# A minibinder on the strands of a Mor domain protein

The starting design, a 76-residue minibinder, laid two helices across the β-strands of a Mor transcription activator domain-containing protein from Nostocaceae. An acidic tail continued toward the target's helices.

Target: MENSDISEVLPKTLKELNKLIGLDATLSLVERFGGSALYIPKSIKEGHKLSYLAYEHIELLVREFAGTFIYIPLCRAMEKSARNQQIAEKRQSGTIDALAKEFNLSRRYIWHLLKKEKDNNASEVND

Starting design: QKRRKRLARKIFKEFQKSAEEVFKFIDKHSKDEEEKSALDDMADQIFETAAEQFQEFLKDLGIELDDEEDFEEEDQ

Predicted complex (target, then binder):
């Protein structure tokens, strides 16, 4: 749910986008445009690179950012958080060896992540 | 590399200031909605093209607008 609140590790720009259009749409922007400055036109026309977004998200982006540039960073912390969550979920059905191969990480690092996730969940028991 | 990334970010910040001034001028001085719409479309085209061309330049130099060296993690 929100025990590993990804928004706390987001860069400032992505936190703003997350509040505006939600996490899924924000992640799609990072996936498609990460590492670049993205111009938001006053009018997003059919076929524009942003037209894949849901209409309501397009309206929110234009309302907030039309005529400006948004820096879309490669958010390593967000990518790593999502990856680590997948690793924790797949641990129930896979070996550490298989996880290391799937995610191209060392076995030692997989154990570190799983231990870190276990400790974090234990410390958040109270709310 | 970090210095080049910082300079590139500053250049985009200047682009943003210019775009703000251009759209403010269009808003203030357009005679009607038709002229404003045409000028807005032209300005959109100019600034989007500038962003794309500058991104191609950064790509040719191997520069990404990102601060990804912050984490000390092992990769295989």
């Amino acid at each position: 749910m929100e025990n590993s609140d990804i928004s706390e590790v987001l860069p400032k720009t992505l936190k703003e986008l997350n509040k505006l259009i939600g996490l899924d749409a924000t992640l799609s922007l990072v996936e498609r445009f990460g590492g670049s400055a993205l111009y938001i036109p006053k009018s997003i026309k059919e076929g524009h690179k942003l037209s894949y977004l849901a209409y309501e998200h397009i309206e929110l982006l234009v309302r907030e950012f039309a005529g400006t540039f948004i820096y879309i960073p490669l958010c390593r912390a967000m990518e790593k958080s999502a990856r680590n969550q997948q690793i924790a979920e797949k641990r129930q059905s896979g070996t550490i060896d298989a996880l290391a191969k799937e995610f191209n990480l060392s076995r030692r690092y997989i154990w570190h992540l799983l231990k870190k996730e276990k400790d974090n969940n234990a410390s958040e028991v109270n709310d | 590399q970090k210095r080049r990334k910082r300079l590139a970010r500053k250049i985009f910040k200047e682009f943003q200031k210019s775009a703000e001034e251009v759209f403010k001028f269009i808003d203030k001085h357009s005679k009607d909605e038709e002229e404003k719409s045409a000028l807005d479309d032209m300005a959109d085209q100019i600034f989007e093209t500038a962003a794309e061309q500058f991104q191609e330049f950064l790509k040719d130099l191997g520069i990404e607008l990102d601060d990804e060296e912050d984490f000390e993690e092992e990769d295989q």

Binder F12, F15, F47 and A51 gathered around target F69, while binder D44 and E48 met the target's Y39 and neighboring loop. All structures and binding effects described here were predicted by computation, and none was measured. Each candidate carried substitutions in the incumbent, the best binder so far.

## The two helices and the tail

The first candidate was D44W/L65F/E68Q. D44, in helix 2, had lain against target Y39, P41 and K42, hydrogen bonding to Y39 and the K42 backbone. In the tail, L65 had met target G35, S36 and Y71, and E68 had no lasting partner. All told, the variant was predicted to bind far more weakly. It could not be placed reliably. Tryptophan cannot accept hydrogen bonds as aspartate does, making D44W a suspect, though it was not isolated.

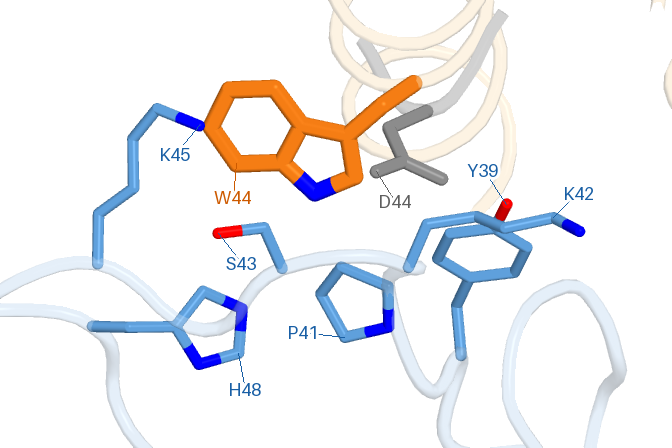
D44W overlaid on the earlier pose near Y39, P41 and K42, with the old side chain gray, the new one orange and target residues blue. Dashes in these pictures mark polar contacts in a single prediction; the text goes by what most predictions agree on, which may be fewer bonds.

Next came F12L/Q16Y/Q76T. In helix 1, F12 had rested on target A37 and F69, and Q16 had hydrogen bonded to the F69 backbone; terminal Q76 had grazed target N104 and L105. With these in place, modelled engagement was worse than the incumbent's. L12 kept both partners, but Y16 leaned on target T68 without the hydrogen bond. The pose moved and the tail lost contacts at target G35 and P73, so several causes were possible.

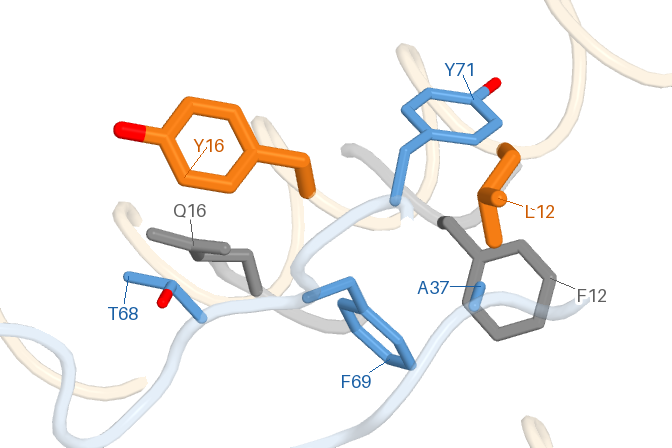
F12L and Q16Y beside target A37, T68 and F69.

Q16Y/A19L/Q76W replaced the same two glutamines, along with A19, which had brushed target G67 and F69. The variant was a worse predicted binder. Its placement was uncertain, leaving the added bulk as only a possible explanation.

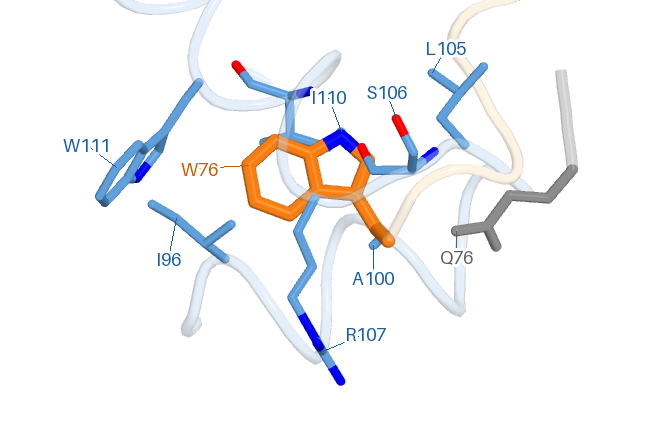
Q76W overlaid on the earlier pose near target L105, R107 and W111.

A19M/Q76F enlarged the same two lightly touching residues, in helix 1 and at the terminus. The change greatly decreased computed affinity. Again no dependable pose emerged. Position 19 may have had little room, but both of its enlargements came with an aromatic residue at 76.

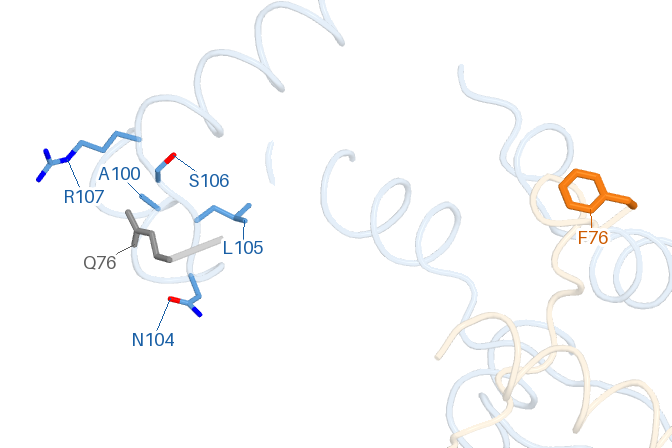
Q76F overlaid on the earlier pose near target N104, L105 and R107.

## Around target F69 and Y39

F12L alone replaced the ring that lay on target A37 and F69. All told, this variant was predicted to bind more strongly, and it became the incumbent. L12 kept F69, while binder F54 took up A37. Binder E48 left target Y39 and formed a salt bridge with K49, and the tail exchanged its G35 hydrogen bond for contact with P11. The smaller hydrophobic side chain may have let the helices settle better. The result also pointed to Q16Y or Q76T as the liability in the earlier combination.

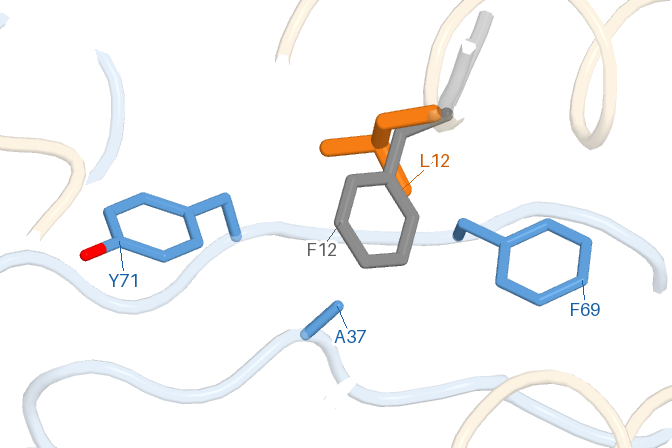
F12L beside target A37, F69 and Y71.

F23V/E73R altered a helix 1 ring that touched target Y39, K42 and G67, and a tail glutamate that had no stable partner in this incumbent. With the pair in place, modelled engagement was far worse. V23 reached only G67, and R73 found no partner. Valine was probably too short to fill the site, although a positive charge near the target's basic helices could also have contributed.

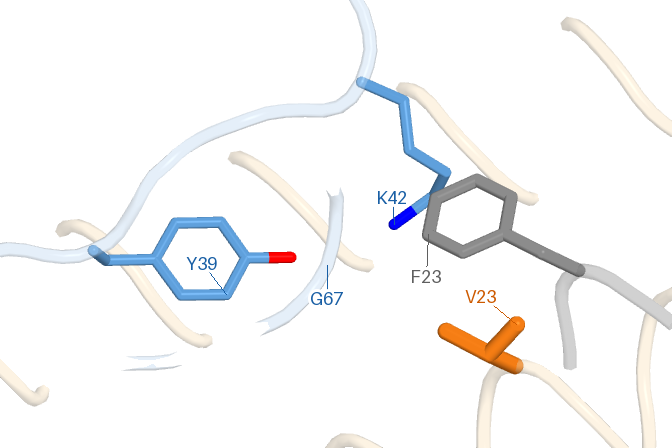
F23V beside target Y39, K42 and G67.

D44N exchanged the aspartate hydrogen bonded to target Y39 and the K42 backbone for its neutral amide. The variant was a far worse predicted binder. No reliable complex was obtained. Since size hardly changed, the site probably needed the carboxylate itself, whose oxygens both accept hydrogen bonds and whose charge suits a lysine-rich loop.

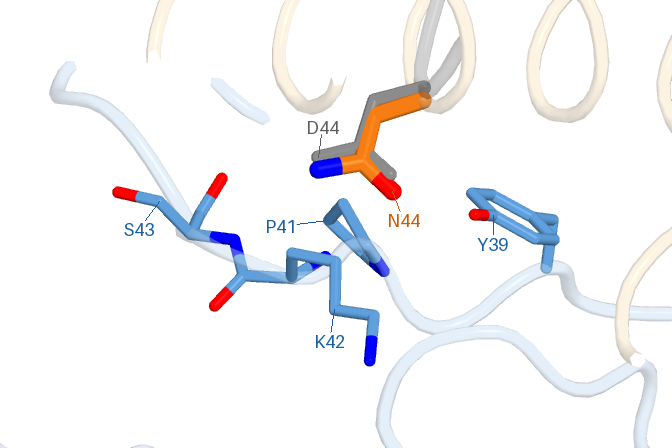
D44N overlaid on the earlier pose near target Y39, P41 and K42.

L65F enlarged a tail leucine that lay against target Y71 and shared a backbone hydrogen bond with it. The substitution decreased computed affinity. F65 retained both interactions, so the contacts did not explain the loss.

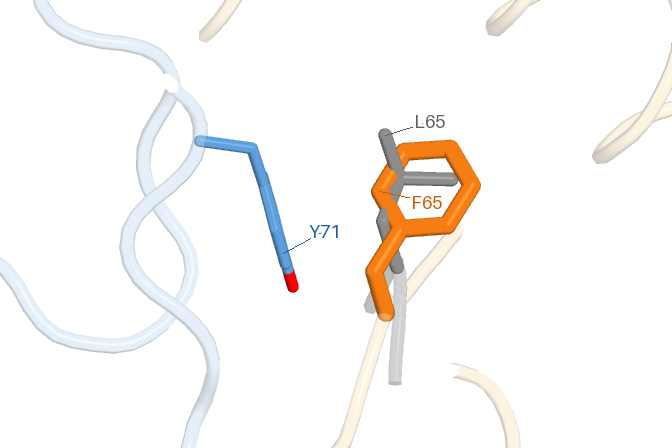
L65F beside target Y71.

E73N removed the charge from the unpartnered tail glutamate. All told, the variant was predicted to bind about as strongly as the incumbent, which was retained. N73 likewise held nothing, suggesting that this charge contributed little.

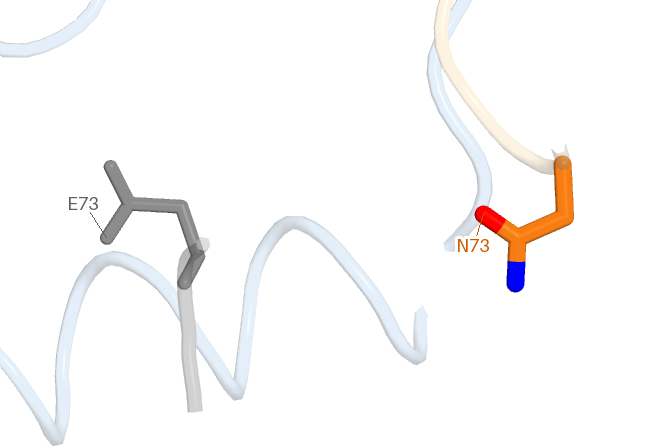
E73N, with the old binder overlaid on the new pose and no target residue close enough to draw.

F23Y added a hydroxyl to the ring nestled among target Y39, K42 and G67. With it in place, modelled engagement was far worse. Y23 hydrogen bonded to Y39, but the pose shifted: binder D44 lost both its hydrogen bond and its packing with Y39, and binder F47 left target F69. The hydroxyl apparently competed with D44, gaining one bond at the expense of a more valuable arrangement.

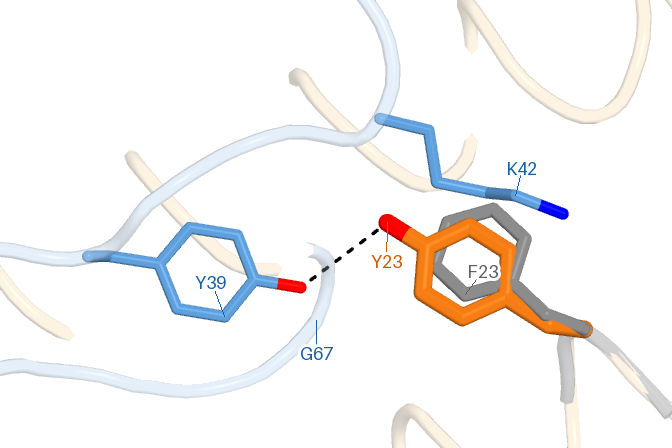
F23Y near target Y39, K42 and G67, with the old binder overlaid on the new pose.

## The flanks of the helices

S37K/E52D/Q55N ran along helix 2. S37 had been free, E52 had skimmed target K49, and Q55 had hydrogen bonded to target S36. The variant was a better predicted binder and became the incumbent. D52 formed a salt bridge with K49, while N55 lay against target S36 and A37 and hydrogen bonded to the A37 backbone. K37 hydrogen bonded to target S43, though close to the like charge of K45. The shorter side chains may have positioned their polar groups better, but no substitution could be credited alone.

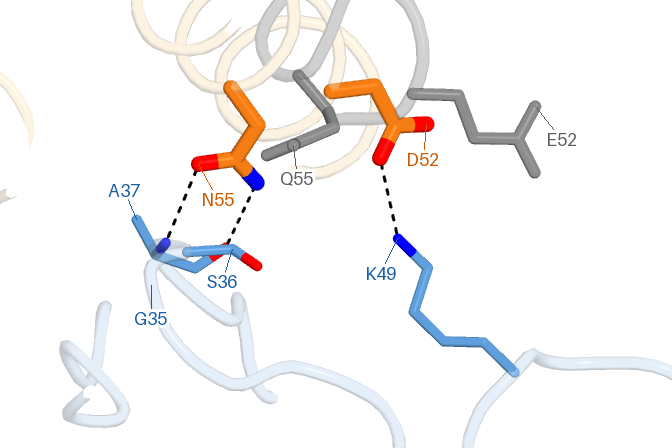
Q55N and E52D beside target S36, A37 and K49.

E48S/E72R replaced a glutamate bonded to target H48 and K49 and another that just reached target Y109. The change left computed affinity essentially unaltered and was not kept. S48 merely grazed target Y39, R72 had no partner, and binder D67 lost its hydrogen bonds to target T13. These polar contacts seemed dispensable, perhaps because water competed for them.

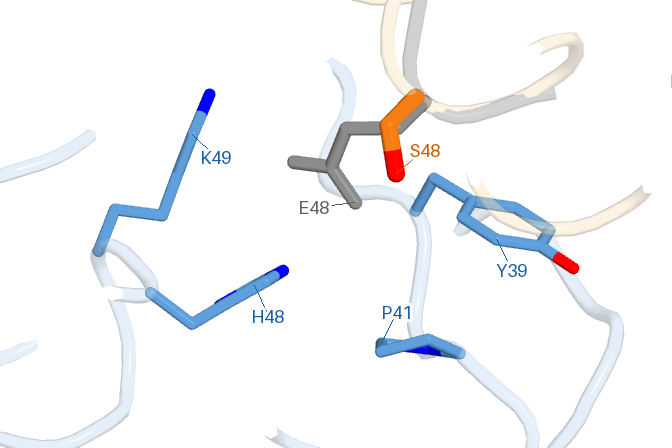
E48S near target Y39, H48 and K49.

In Q16N/E64Y, Q16 had touched target T68 and hydrogen bonded to the F69 backbone, while E64, in the tail, had lain on target L74 and paired with R76. All told, the variant was predicted to bind more strongly, and it took over as incumbent. N16 kept the hydrogen bond and now rested against F69 itself. Y64 stayed on L74 without the salt bridge. A closer amide fit or better cover for the hydrophobic leucine could each have explained the gain.

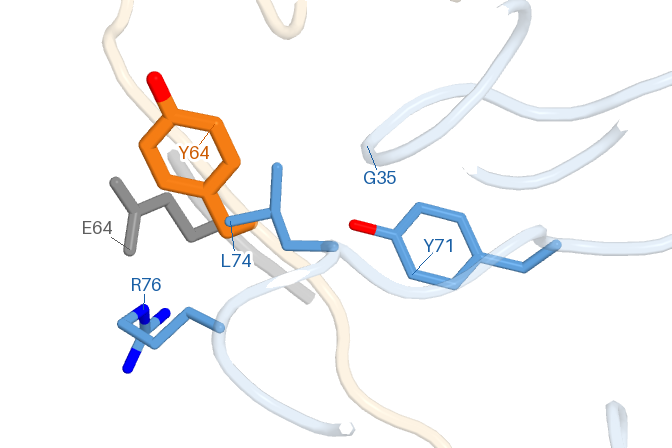
E64Y beside target Y71, L74 and R76.

## The tail and the helical faces

F15M/D66G/E73D changed a ring on target F69, an aspartate loosely bordering target Y71, P73 and their neighbors, and E73, which by then touched target K80 and Y109 and paired with R83. With these in place, modelled engagement matched that of the incumbent, which stayed. The pose moved, M15 still covered F69, G66 remained peripheral, and D73 lost its partners. Methionine apparently supplied enough hydrophobic surface, and the tail's salt bridge seemed to matter little.

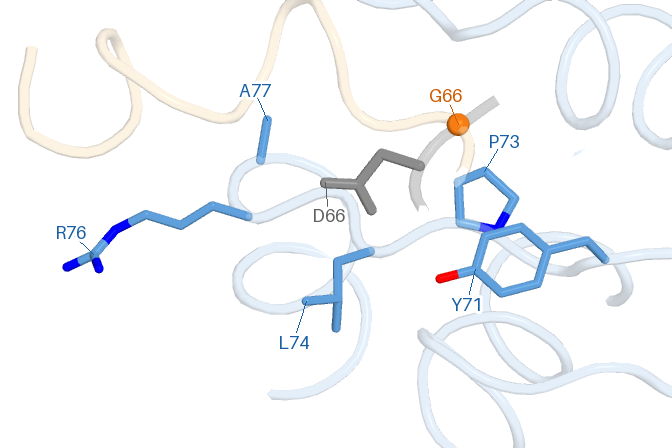
D66G near target Y71, P73 and L74.

F15Y/D44K/E48L altered the same ring, the aspartate at target Y39 and K42, and the glutamate at target Y39, H48 and K49. The variant was a far worse predicted binder. It had no trustworthy pose. Given D44N, a lysine facing the basic loop was the likeliest cause, though the other substitutions may have added to it.

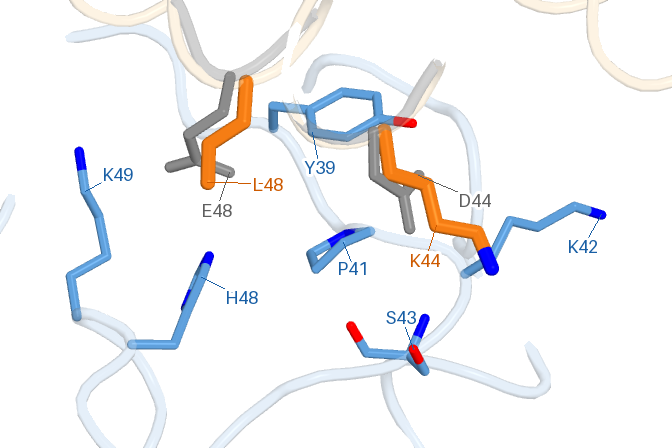
E48L and D44K overlaid on the earlier pose near target Y39, K42, H48 and K49.

S30A/E68V replaced two loop residues that lacked persistent target contacts. The change did not appreciably alter computed affinity and was set aside. Neither new side chain found a partner, consistent with positions outside the interface.

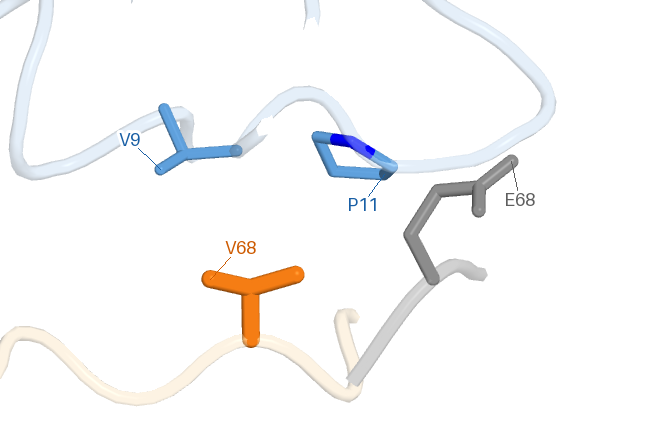
E68V near target V9 and P11, with the old binder overlaid on the new pose.

E48D/D67E/E72R shortened the glutamate at target Y39, H48 and K49 and changed tail residues that brushed target T13 and Y109, respectively. All told, the variant was predicted to bind much like the incumbent, which remained. In a shifted pose, D48 kept only the H48 hydrogen bond, and neither tail residue held on. As with serine, position 48 appeared to tolerate shortening.

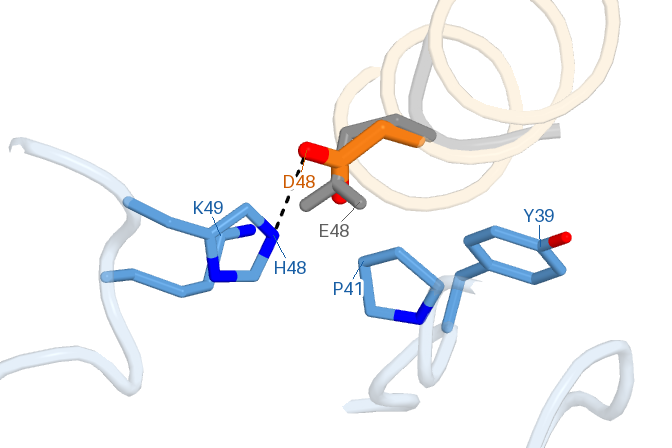
E48D near target Y39, H48 and K49.

## What the target asked of a binder

The best design carried F12L/Q16N/S37K/E52D/Q55N/E64Y. It had a confidently modelled interface and was predicted to bind far better than the starting design.

Final design: QKRRKRLARKILKEFNKSAEEVFKFIDKHSKDEEEKKALDDMADQIFETAADQFNEFLKDLGIYLDDEEDFEEEDQ

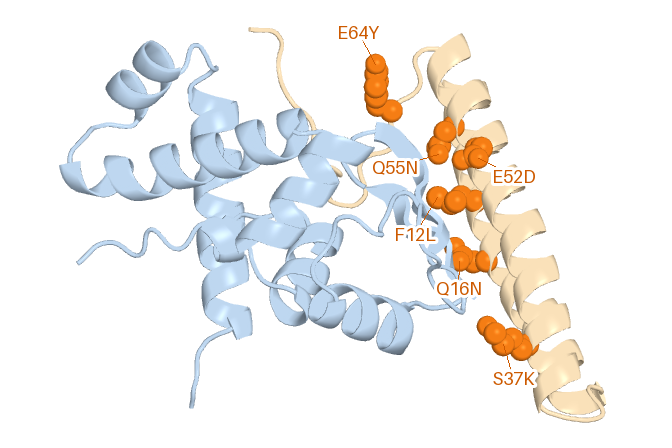
The final complex, with the target pale blue, the binder pale orange and side chains that differ from the start as orange spheres.

The predictions favored a hydrophobic cluster around target F69, built from binder L12, F15, F47 and A51, with leucine preferred to phenylalanine at 12 and methionine apparently tolerated at 15. At target Y39 and K42, they favored aspartate at binder position 44 with phenylalanine at 23 beside it. Along the flanks, the better combinations placed asparagines at 16 and 55 against the target backbone, aspartate at 52 by target K49, and tyrosine at 64 on target L74. Leucine at 65 suited target Y71 better than phenylalanine.

The clearest changes to avoid were removing the carboxylate at 44 and adding a hydroxyl at 23. Valine at 23, tyrosine at 16 and added bulk at 19 or 76 were also disfavored, though only in combinations. Position 48 and much of the acidic tail lost contacts at little predicted cost, so the predictions favored preserving the fit around target Y39 and F69 over collecting peripheral bonds.